The target is a bacterial PIN domain-containing protein.

Target sequence: MKKLKLYFDTSIFNFALSDDVPEERDVTLKLLNEVRSSRYEVYISEVVVIEVNRASREKAKSLTELIDEIAVEELSVDGDVLELAKRYIAEGIIPERYEDDALHIAVASINNLDAIISWNFAHIVKLKTKKGVVGINAIFGYKEIEIYSPWEVID

Starting minibinder: MSSSSSERVERLVEEIESFLRENFPGSRNLVFLYILEKAGPAELEDRLERFLERLIRKRERARR

The predicted pose of the binder on its target:
Amino acid sequence: MKKLKLYFDTSIFNFALSDDVPEERDVTLKLLNEVRSSRYEVYISEVVVIEVNRASREKAKSLTELIDEIAVEELSVDGDVLELAKRYIAEGIIPERYEDDALHIAVASINNLDAIISWNFAHIVKLKTKKGVVGINAIFGYKEIEIYSPWEVID
Amino acid sequence: MSSSSSERVERLVEEIESFLRENFPGSRNLVFLYILEKAGPAELEDRLERFLERLIRKRERARR
Repeated sequence: MKKLKLYFDTSIFNFALSDDVPEERDVTLKLLNEVRSSRYEVYISEVVVIEVNRASREKAKSLTELIDEIAVEELSVDGDVLELAKRYIAEGIIPERYEDDALHIAVASINNLDAIISWNFAHIVKLKTKKGVVGINAIFGYKEIEIYSPWEVID
Repeated sequence: MSSSSSERVERLVEEIESFLRENFPGSRNLVFLYILEKAGPAELEDRLERFLERLIRKRERARR
């Protein structure tokens, strides 16, 4: 059976290391254990790398070690990704100041992944975003992509 | 008197450029360009070092 191709944004790794939200951390750690058991094909992108590099030295080290521990593939951001992300912003799906969120969705969409998994309820895991992305992706000829929180993936 | 930090940054930039050319020809360098454009002077060397370490690990994963 073919594995689901899942995109993880940076929030997945942040929550795995968080002491503030233990229930979400436990869910995230369970998801990462399923990844370690090769249940999924997991992808990150240069957007995650940029966000990790922007963190404090101590936080960036911890995030990098976690990401390197699991088997992930890193997707590049190219001109097509930038164009699609700009379209999400122009259509009002993602606020302009949150361009990184639009880039996460765009890179996953262009690479024909099955789902985006994120804890970002403000901009990514949100009905407005799910509906808008479906519409824009159809116009650009990209595959419909699902958007879930880790709650919806485990079990 | 020259700045040893500026000299270290220049060497890191050359090393990163060389590494990318040798190991990832034709790839976009969005992260590298982002660091060069956005990192403050006090942080630039550290962020470039972290990026180079990432590239080395990426090459090691590709060889497995």

All structures and outcomes here are computed predictions, and none has been measured in an experiment.

Should R61K be considered a predicted gain-of-binding variant?

Result: No, predicted binding is neutral. Lysine keeps the positive charge of Arg61 in the binder's third helix. Neither version settles reliably on the target, and the starting design remains the baseline, our best design so far.

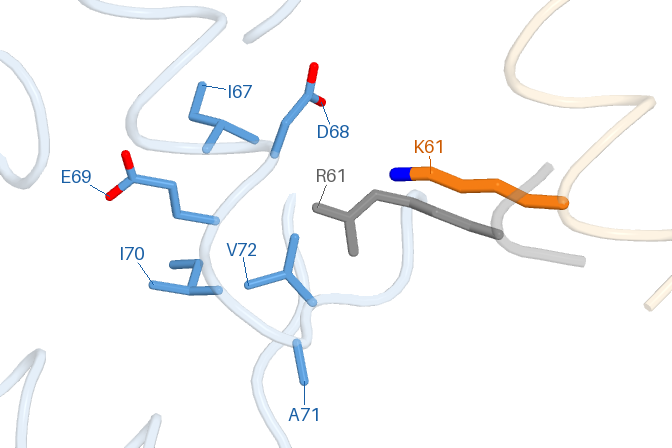
R61K near target Asp68 and Glu69, with the old side chain gray, the new one orange and target residues blue. In every panel, a dashed line is a polar contact in that particular model; some don't hold up in repeat predictions, and the text doesn't count them.

Is predicted binding preserved, improved, or reduced following V31S?

Result: Preserved. Val31, in the binder's second helix, becomes smaller and more polar, but the binder's placement is still uncertain. The baseline keeps valine.

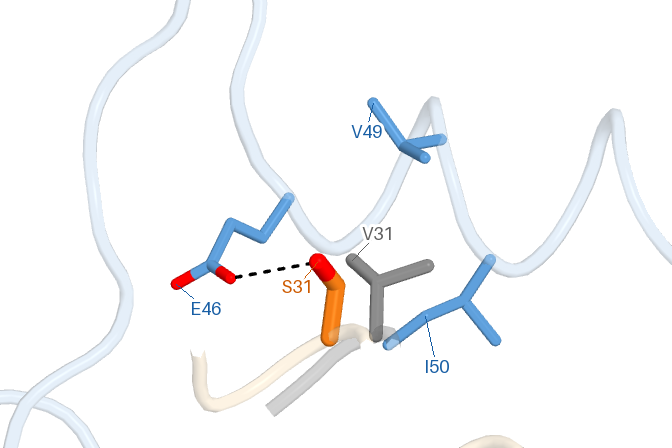
V31S near target Glu46, Val49 and Ile50.

Would swapping the baseline for D46Q/R61H improve modelled binding?

Result: No, a setback. The pair replaces two charged residues in the binder's third helix with largely neutral ones. Without a trustworthy complex, contacts cannot explain the loss.

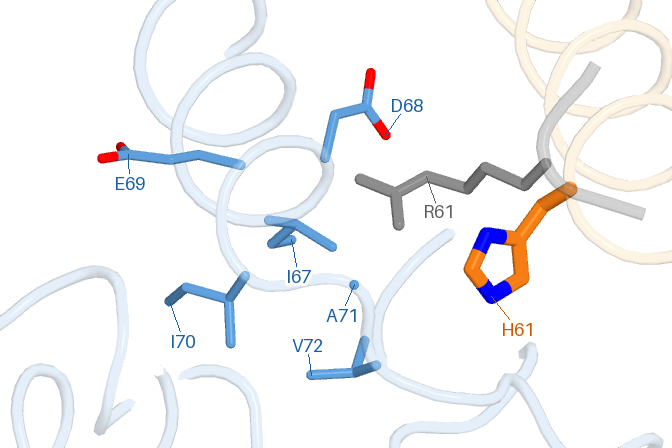
R61H near target Asp68 and Glu69.

Is R28K/F51W predicted to bind better, worse, or the same as the baseline?

Result: Worse. Binder loop position 28 stays positive, while Phe51 in the third helix takes on a larger ring. The docking remains unresolved, and neither mutation can be blamed alone.

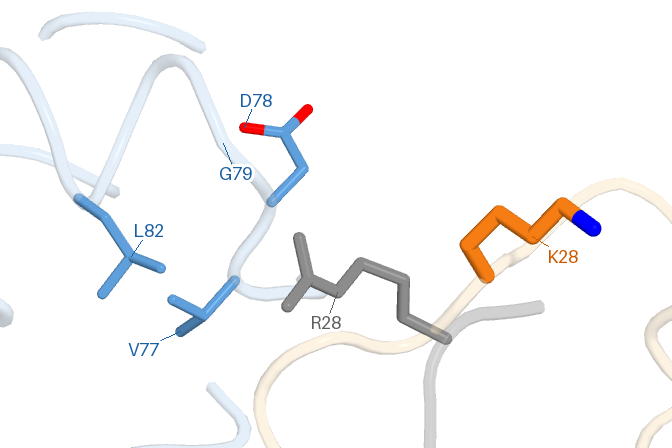
R28K near target Val77, Asp78 and Leu82.

Is V31L/D46E likely to hurt the predicted interaction?

Result: Yes, it likely hurts it. Each mutation lengthens a binder side chain by one carbon while keeping its character. There is no dependable interface to show why that costs anything.

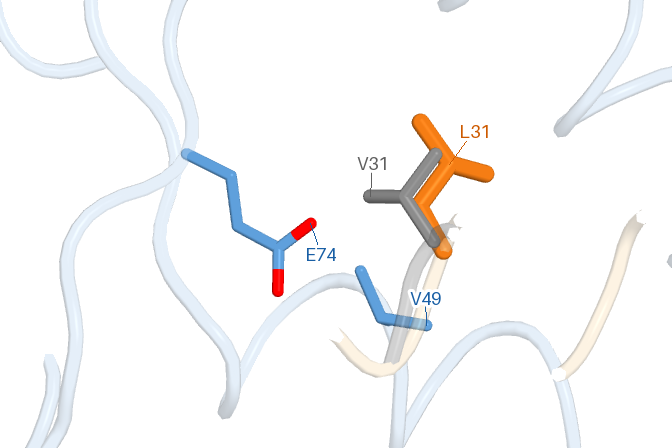
V31L near target Val49 and Glu74, with the old binder laid onto the new pose.

Does V31M/Y34D bring about stronger predicted binding than the baseline?

Result: No, predicted binding weakens. The binder's second helix gains a long methionine and trades an aromatic ring for an acid. With its placement still unclear, so is the cause.

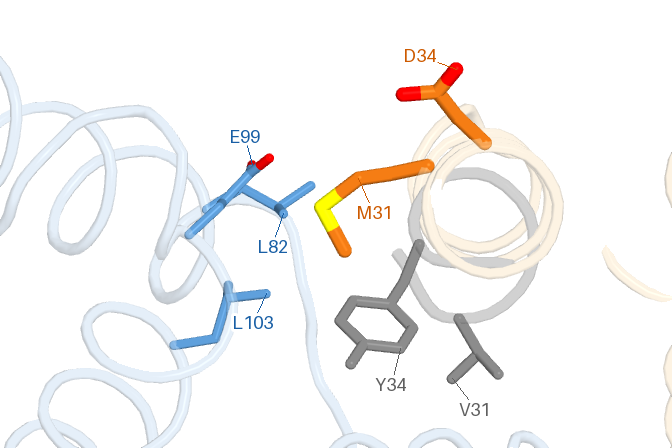
V31M/Y34D near target Leu82, Glu99 and Leu103, with the old binder laid onto the new pose.

Should R28Y/V31A count as a gain-of-binding variant in the model?

Result: Yes, it gains a great deal of predicted binding and becomes the baseline. The binder now has a well-defined place on the target. In its loop, Tyr28 rests against target Glu74 and hydrogen bonds to it. Binder Ala31 lies against target Ile50 and makes a backbone hydrogen bond to target Glu46.

A small alanine plausibly lets the helix come close enough for its backbone to reach that acid. Shrinking position 31 to serine was not enough earlier, though, and the credit belongs to the pair.

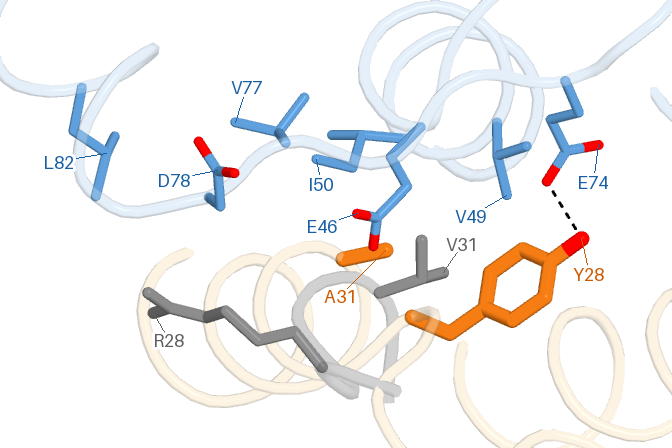
R28Y/V31A with target Glu46, Ile50 and Glu74.

Is modelled binding preserved, improved, or reduced following A31S?

Result: Reduced. Binder Ser31 keeps alanine's contacts and adds a side-chain hydrogen bond to target Glu46, which binder Tyr28 now touches too. The extra contacts do not explain the drop. One possibility is that a hydroxyl, which is costly to pull out of water, suits the spot beside target Ile50 less well than a plain methyl group.

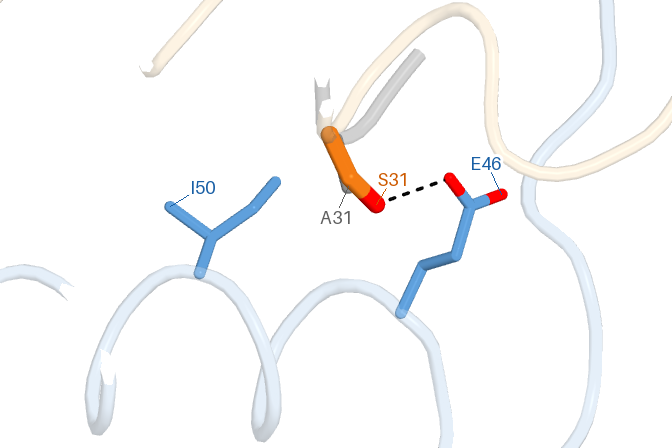
A31S with target Glu46 and Ile50.

Would swapping the baseline for R57E improve our predicted hit?

Result: No, a large setback. Arg57, in the binder's third helix, forms a salt bridge with target Asp68. With glutamate there, the binder no longer docks convincingly, probably because an attractive pair has become two neighboring negative charges.

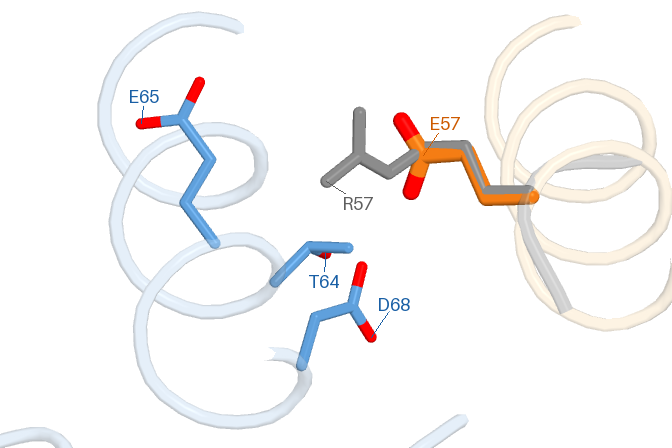
R57E laid onto the earlier design's pose, near target Thr64, Glu65 and Asp68.

Is E49F/R54K better, worse, or the same as the baseline for predicted binding?

Result: Far worse. Both mutations alter salt bridges from the third helix: binder Glu49 pairs with target Arg57, and binder Arg54 pairs with target Glu74 while leaning on target Val49. The variant has no reliable placement. Phenylalanine cannot supply a charge and lysine has less reach than arginine, so either could contribute.

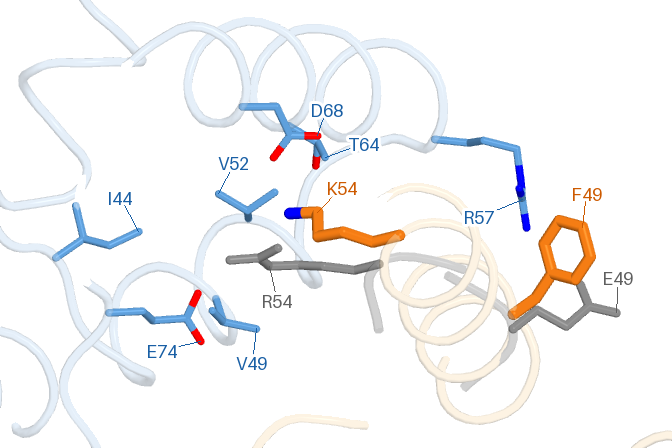
E49F/R54K laid onto the earlier design's pose, near target Val49, Arg57 and Glu74.

Is R47W expected to hurt the interaction with the target?

Result: Yes, it is predicted to hurt it badly. Binder Arg47, in the third helix, hydrogen bonds to target Asn53 through both backbone and side chain. It also lies against target Arg54, despite their like charges. Tryptophan removes that repulsion, yet the docking becomes uncertain, suggesting that a bulky ring cannot replace arginine's flexible, polar reach.

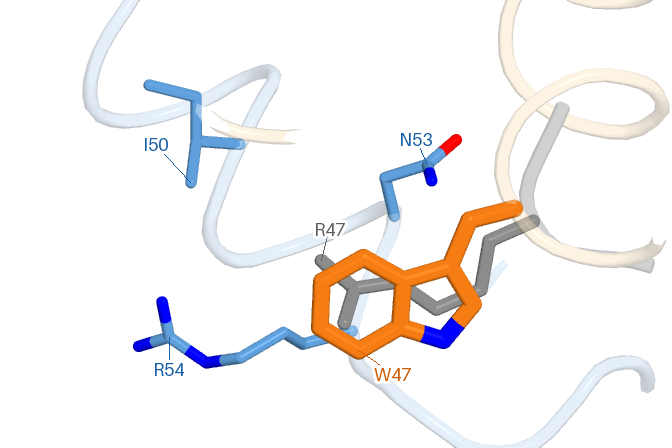
R47W with target Ile50, Asn53 and Arg54.

Does A31R/R47N give stronger computed binding than the baseline?

Result: No, computed binding weakens sharply, and the binder loses its defined position. Arginine may be too large for the space binder Ala31 occupies beside target Glu46 and Ile50. Asparagine may also be too short to stand in for binder Arg47 at target Asn53. This design cannot separate the two effects.

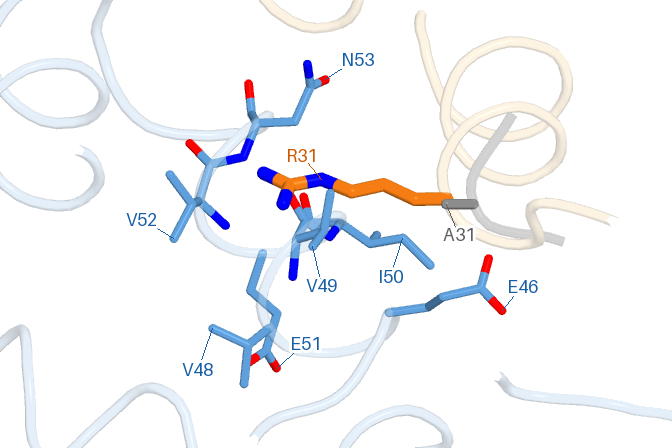
A31R laid onto the earlier design's pose, near target Glu46, Val49 and Ile50.

Should R50F be considered a predicted gain-of-binding variant?

Result: Yes, it gains predicted binding and is carried forward. Binder Arg50, in the third helix, hydrogen bonds to the backbone of target Asn53 and Ala55, but sits close to the positive target Arg57. Phe50 gives up those bonds and nestles against target Arg57, Ala60 and Lys61. Elsewhere, binder Ser27 gains a hydrogen bond to target Ser76, and binder Arg54 meets target Thr64.

Arginine and lysine have long hydrocarbon stems, so a patch that looks charged can offer a good surface for a ring. That packing, along with relief from repulsion, probably explains the gain.

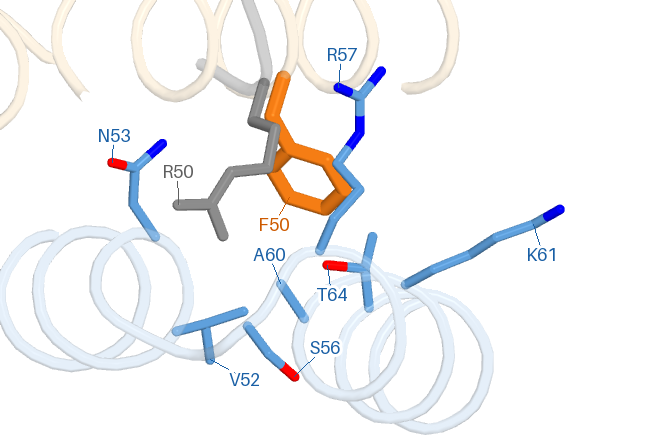
R50F with target Asn53, Arg57, Ala60 and Lys61.

Is predicted binding preserved, improved, or reduced following D46K/R47M?

Result: Greatly reduced. In the baseline, binder Asp46 forms a salt bridge with target Arg57, and binder Arg47 hydrogen bonds to the backbone of target Asn53 and Arg54. Lysine reverses the first residue's charge, and methionine lacks the second's hydrogen bond donors. Either change could be why the variant finds no convincing fit.

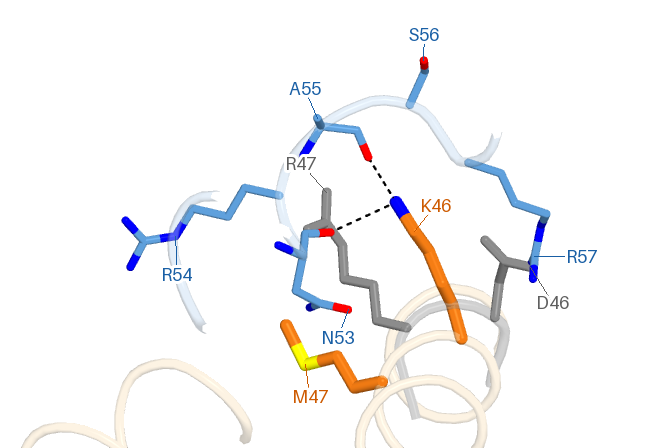
D46K/R47M with target Asn53, Arg54 and Arg57.

Would swapping the baseline for L33R/A39S improve modelled binding?

Result: Yes, an improvement, and both mutations join the baseline. Leu33 in the binder's second helix has no consistent target contact, and Arg33 only grazes target Leu82. Binder loop position 39 has no steady partner before or after.

Binder Asp46 gains a backbone hydrogen bond to target Arg57, while binder Tyr28 loses one to target Glu46. Binder Arg47 also lets go of the backbone of target Asn53 and Arg54. These mixed shifts do not account for the improvement.

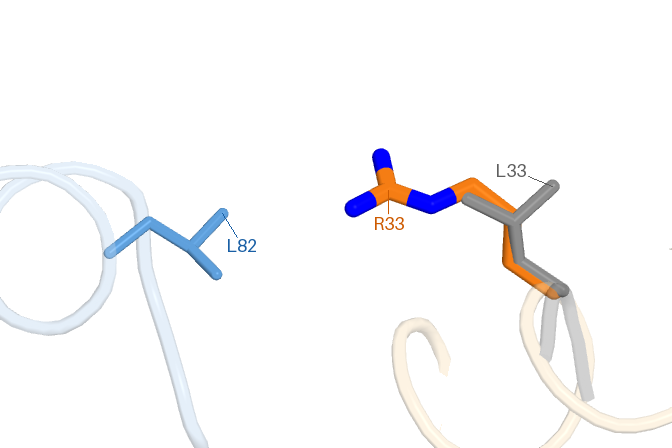
L33R with target Leu82.

Is Y28E/Y34E predicted to bind better, worse, or the same as the baseline?

Result: Far worse. Binder Tyr28 hydrogen bonds to target Glu74, while binder Tyr34 covers target Ile50 and hydrogen bonds to target Glu99. Their replacements find other partners. Glu28 makes a backbone-to-backbone hydrogen bond with target Val77 and touches target Asp78 and Leu82, and Glu34 forms a salt bridge with target Arg54.

Meanwhile, binder Asn29 loses its backbone bond to target Glu46, and binder Ile35 leaves target Asn53. The new contacts apparently cannot make up for losing two rings and adding negative charge near an acidic surface.

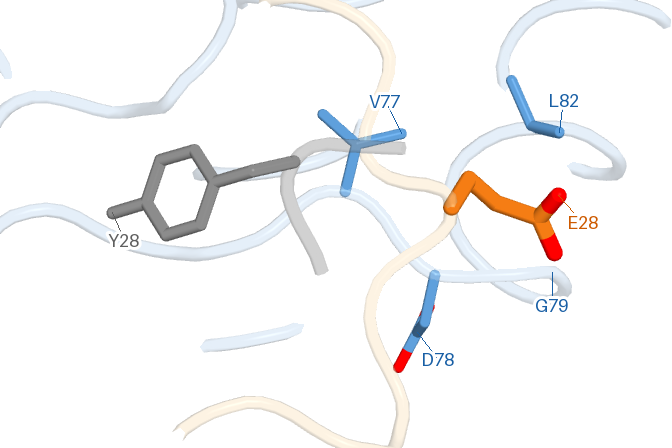
Y28E near target Val77, Asp78 and Leu82, with the old binder laid onto the new pose.

Is Y28D/A31V likely to hurt the modelled interaction?

Result: Yes, it likely hurts it severely. Binder Asp28 loses tyrosine's bond to target Glu74 and finds no lasting substitute. Binder Val31 touches target Glu46 and Ile50, but the backbone hydrogen bonds from binder positions 29, 30 and 31 to Glu46 all disappear. This fits the idea that branched valine holds the helix away, although the new acid may share the blame.

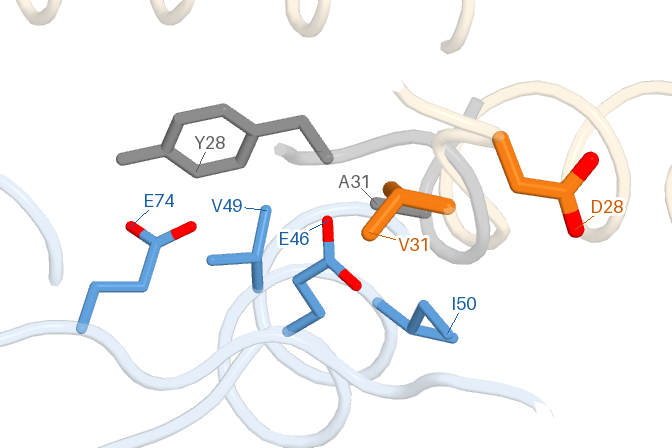
Y28D/A31V with target Glu46, Ile50 and Glu74.

Does F51Y/R54H bring about stronger predicted binding than the baseline?

Result: Yes, stronger predicted binding results, and the pair is kept. Binder Tyr51 sits against target Val49, as phenylalanine does. Binder His54 gives up arginine's contact with target Thr64 and its salt bridges to target Asp68 and Glu74, instead touching Val49 and hydrogen bonding to Glu74.

Binder Arg61 picks up a salt bridge to target Glu74, while binder Tyr28 leaves that acid for target Leu82 and binder Asn29 loses its backbone bond to target Glu46. The benefit may come from this wider rearrangement, and neither mutation can claim it alone.

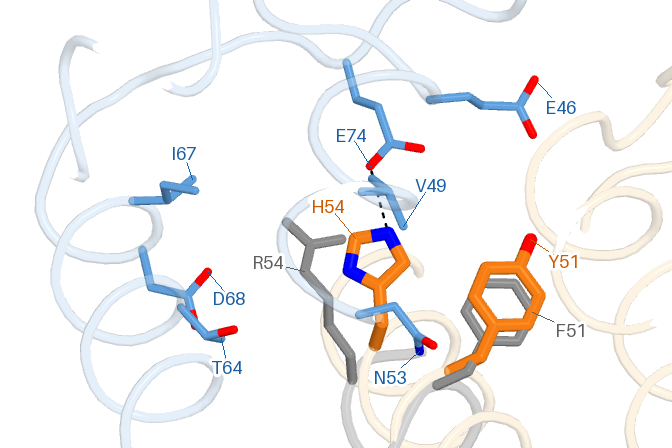
F51Y/R54H with target Val49, Thr64, Asp68 and Glu74.

The best design overall carries R28Y/V31A/L33R/A39S/R50F/F51Y/R54H. It has a confidently modelled interface and is predicted to bind far better than the start.

Final sequence: MSSSSSERVERLVEEIESFLRENFPGSYNLAFRYILEKSGPAELEDRLEFYLEHLIRKRERARR

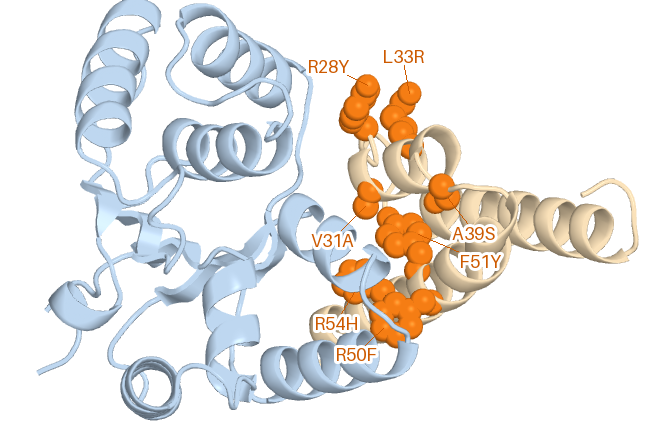
The whole final complex, with the target pale blue, the binder pale orange and side chains that differ from the start as orange spheres.

So what does this target want from a binder? The predictions favor a second helix that comes in close, with binder Leu30 and Ala31 offering their backbones to target Glu46 and their side chains to target Ile50. Alanine beats serine at position 31, and every design that introduces something larger there does worse, though always alongside another mutation. Tyrosines suit the flanks, with binder Tyr28 on target Leu82 and binder Tyr34 on target Ile50 and Glu99. Binder Lys38 also pairs with that glutamate.

Along the third helix, the predictions favor rings in the middle and complementary charges on either side. Binder Phe50 lies on target Arg57, Ala60 and Lys61, while binder Tyr51 and His54 cover target Val49. At one end, binder Asp46 pairs with target Arg57, and binder Arg47 fits against target Asn53 and Arg54. At the other, binder Arg57, Lys58 and Arg61 meet the acidic patch of target Asp68 and Glu74.

The clearest things to avoid are an acid at binder position 57 and tryptophan at 47. Paired mutations also argue against acids at binder positions 28 and 34, bulk at 31, and removing the acids at 46 and 49. Extra hydrogen bonds alone are a poor guide here, since A31S adds one and is predicted to bind worse, while R50F trades its own for packing and is predicted to bind better.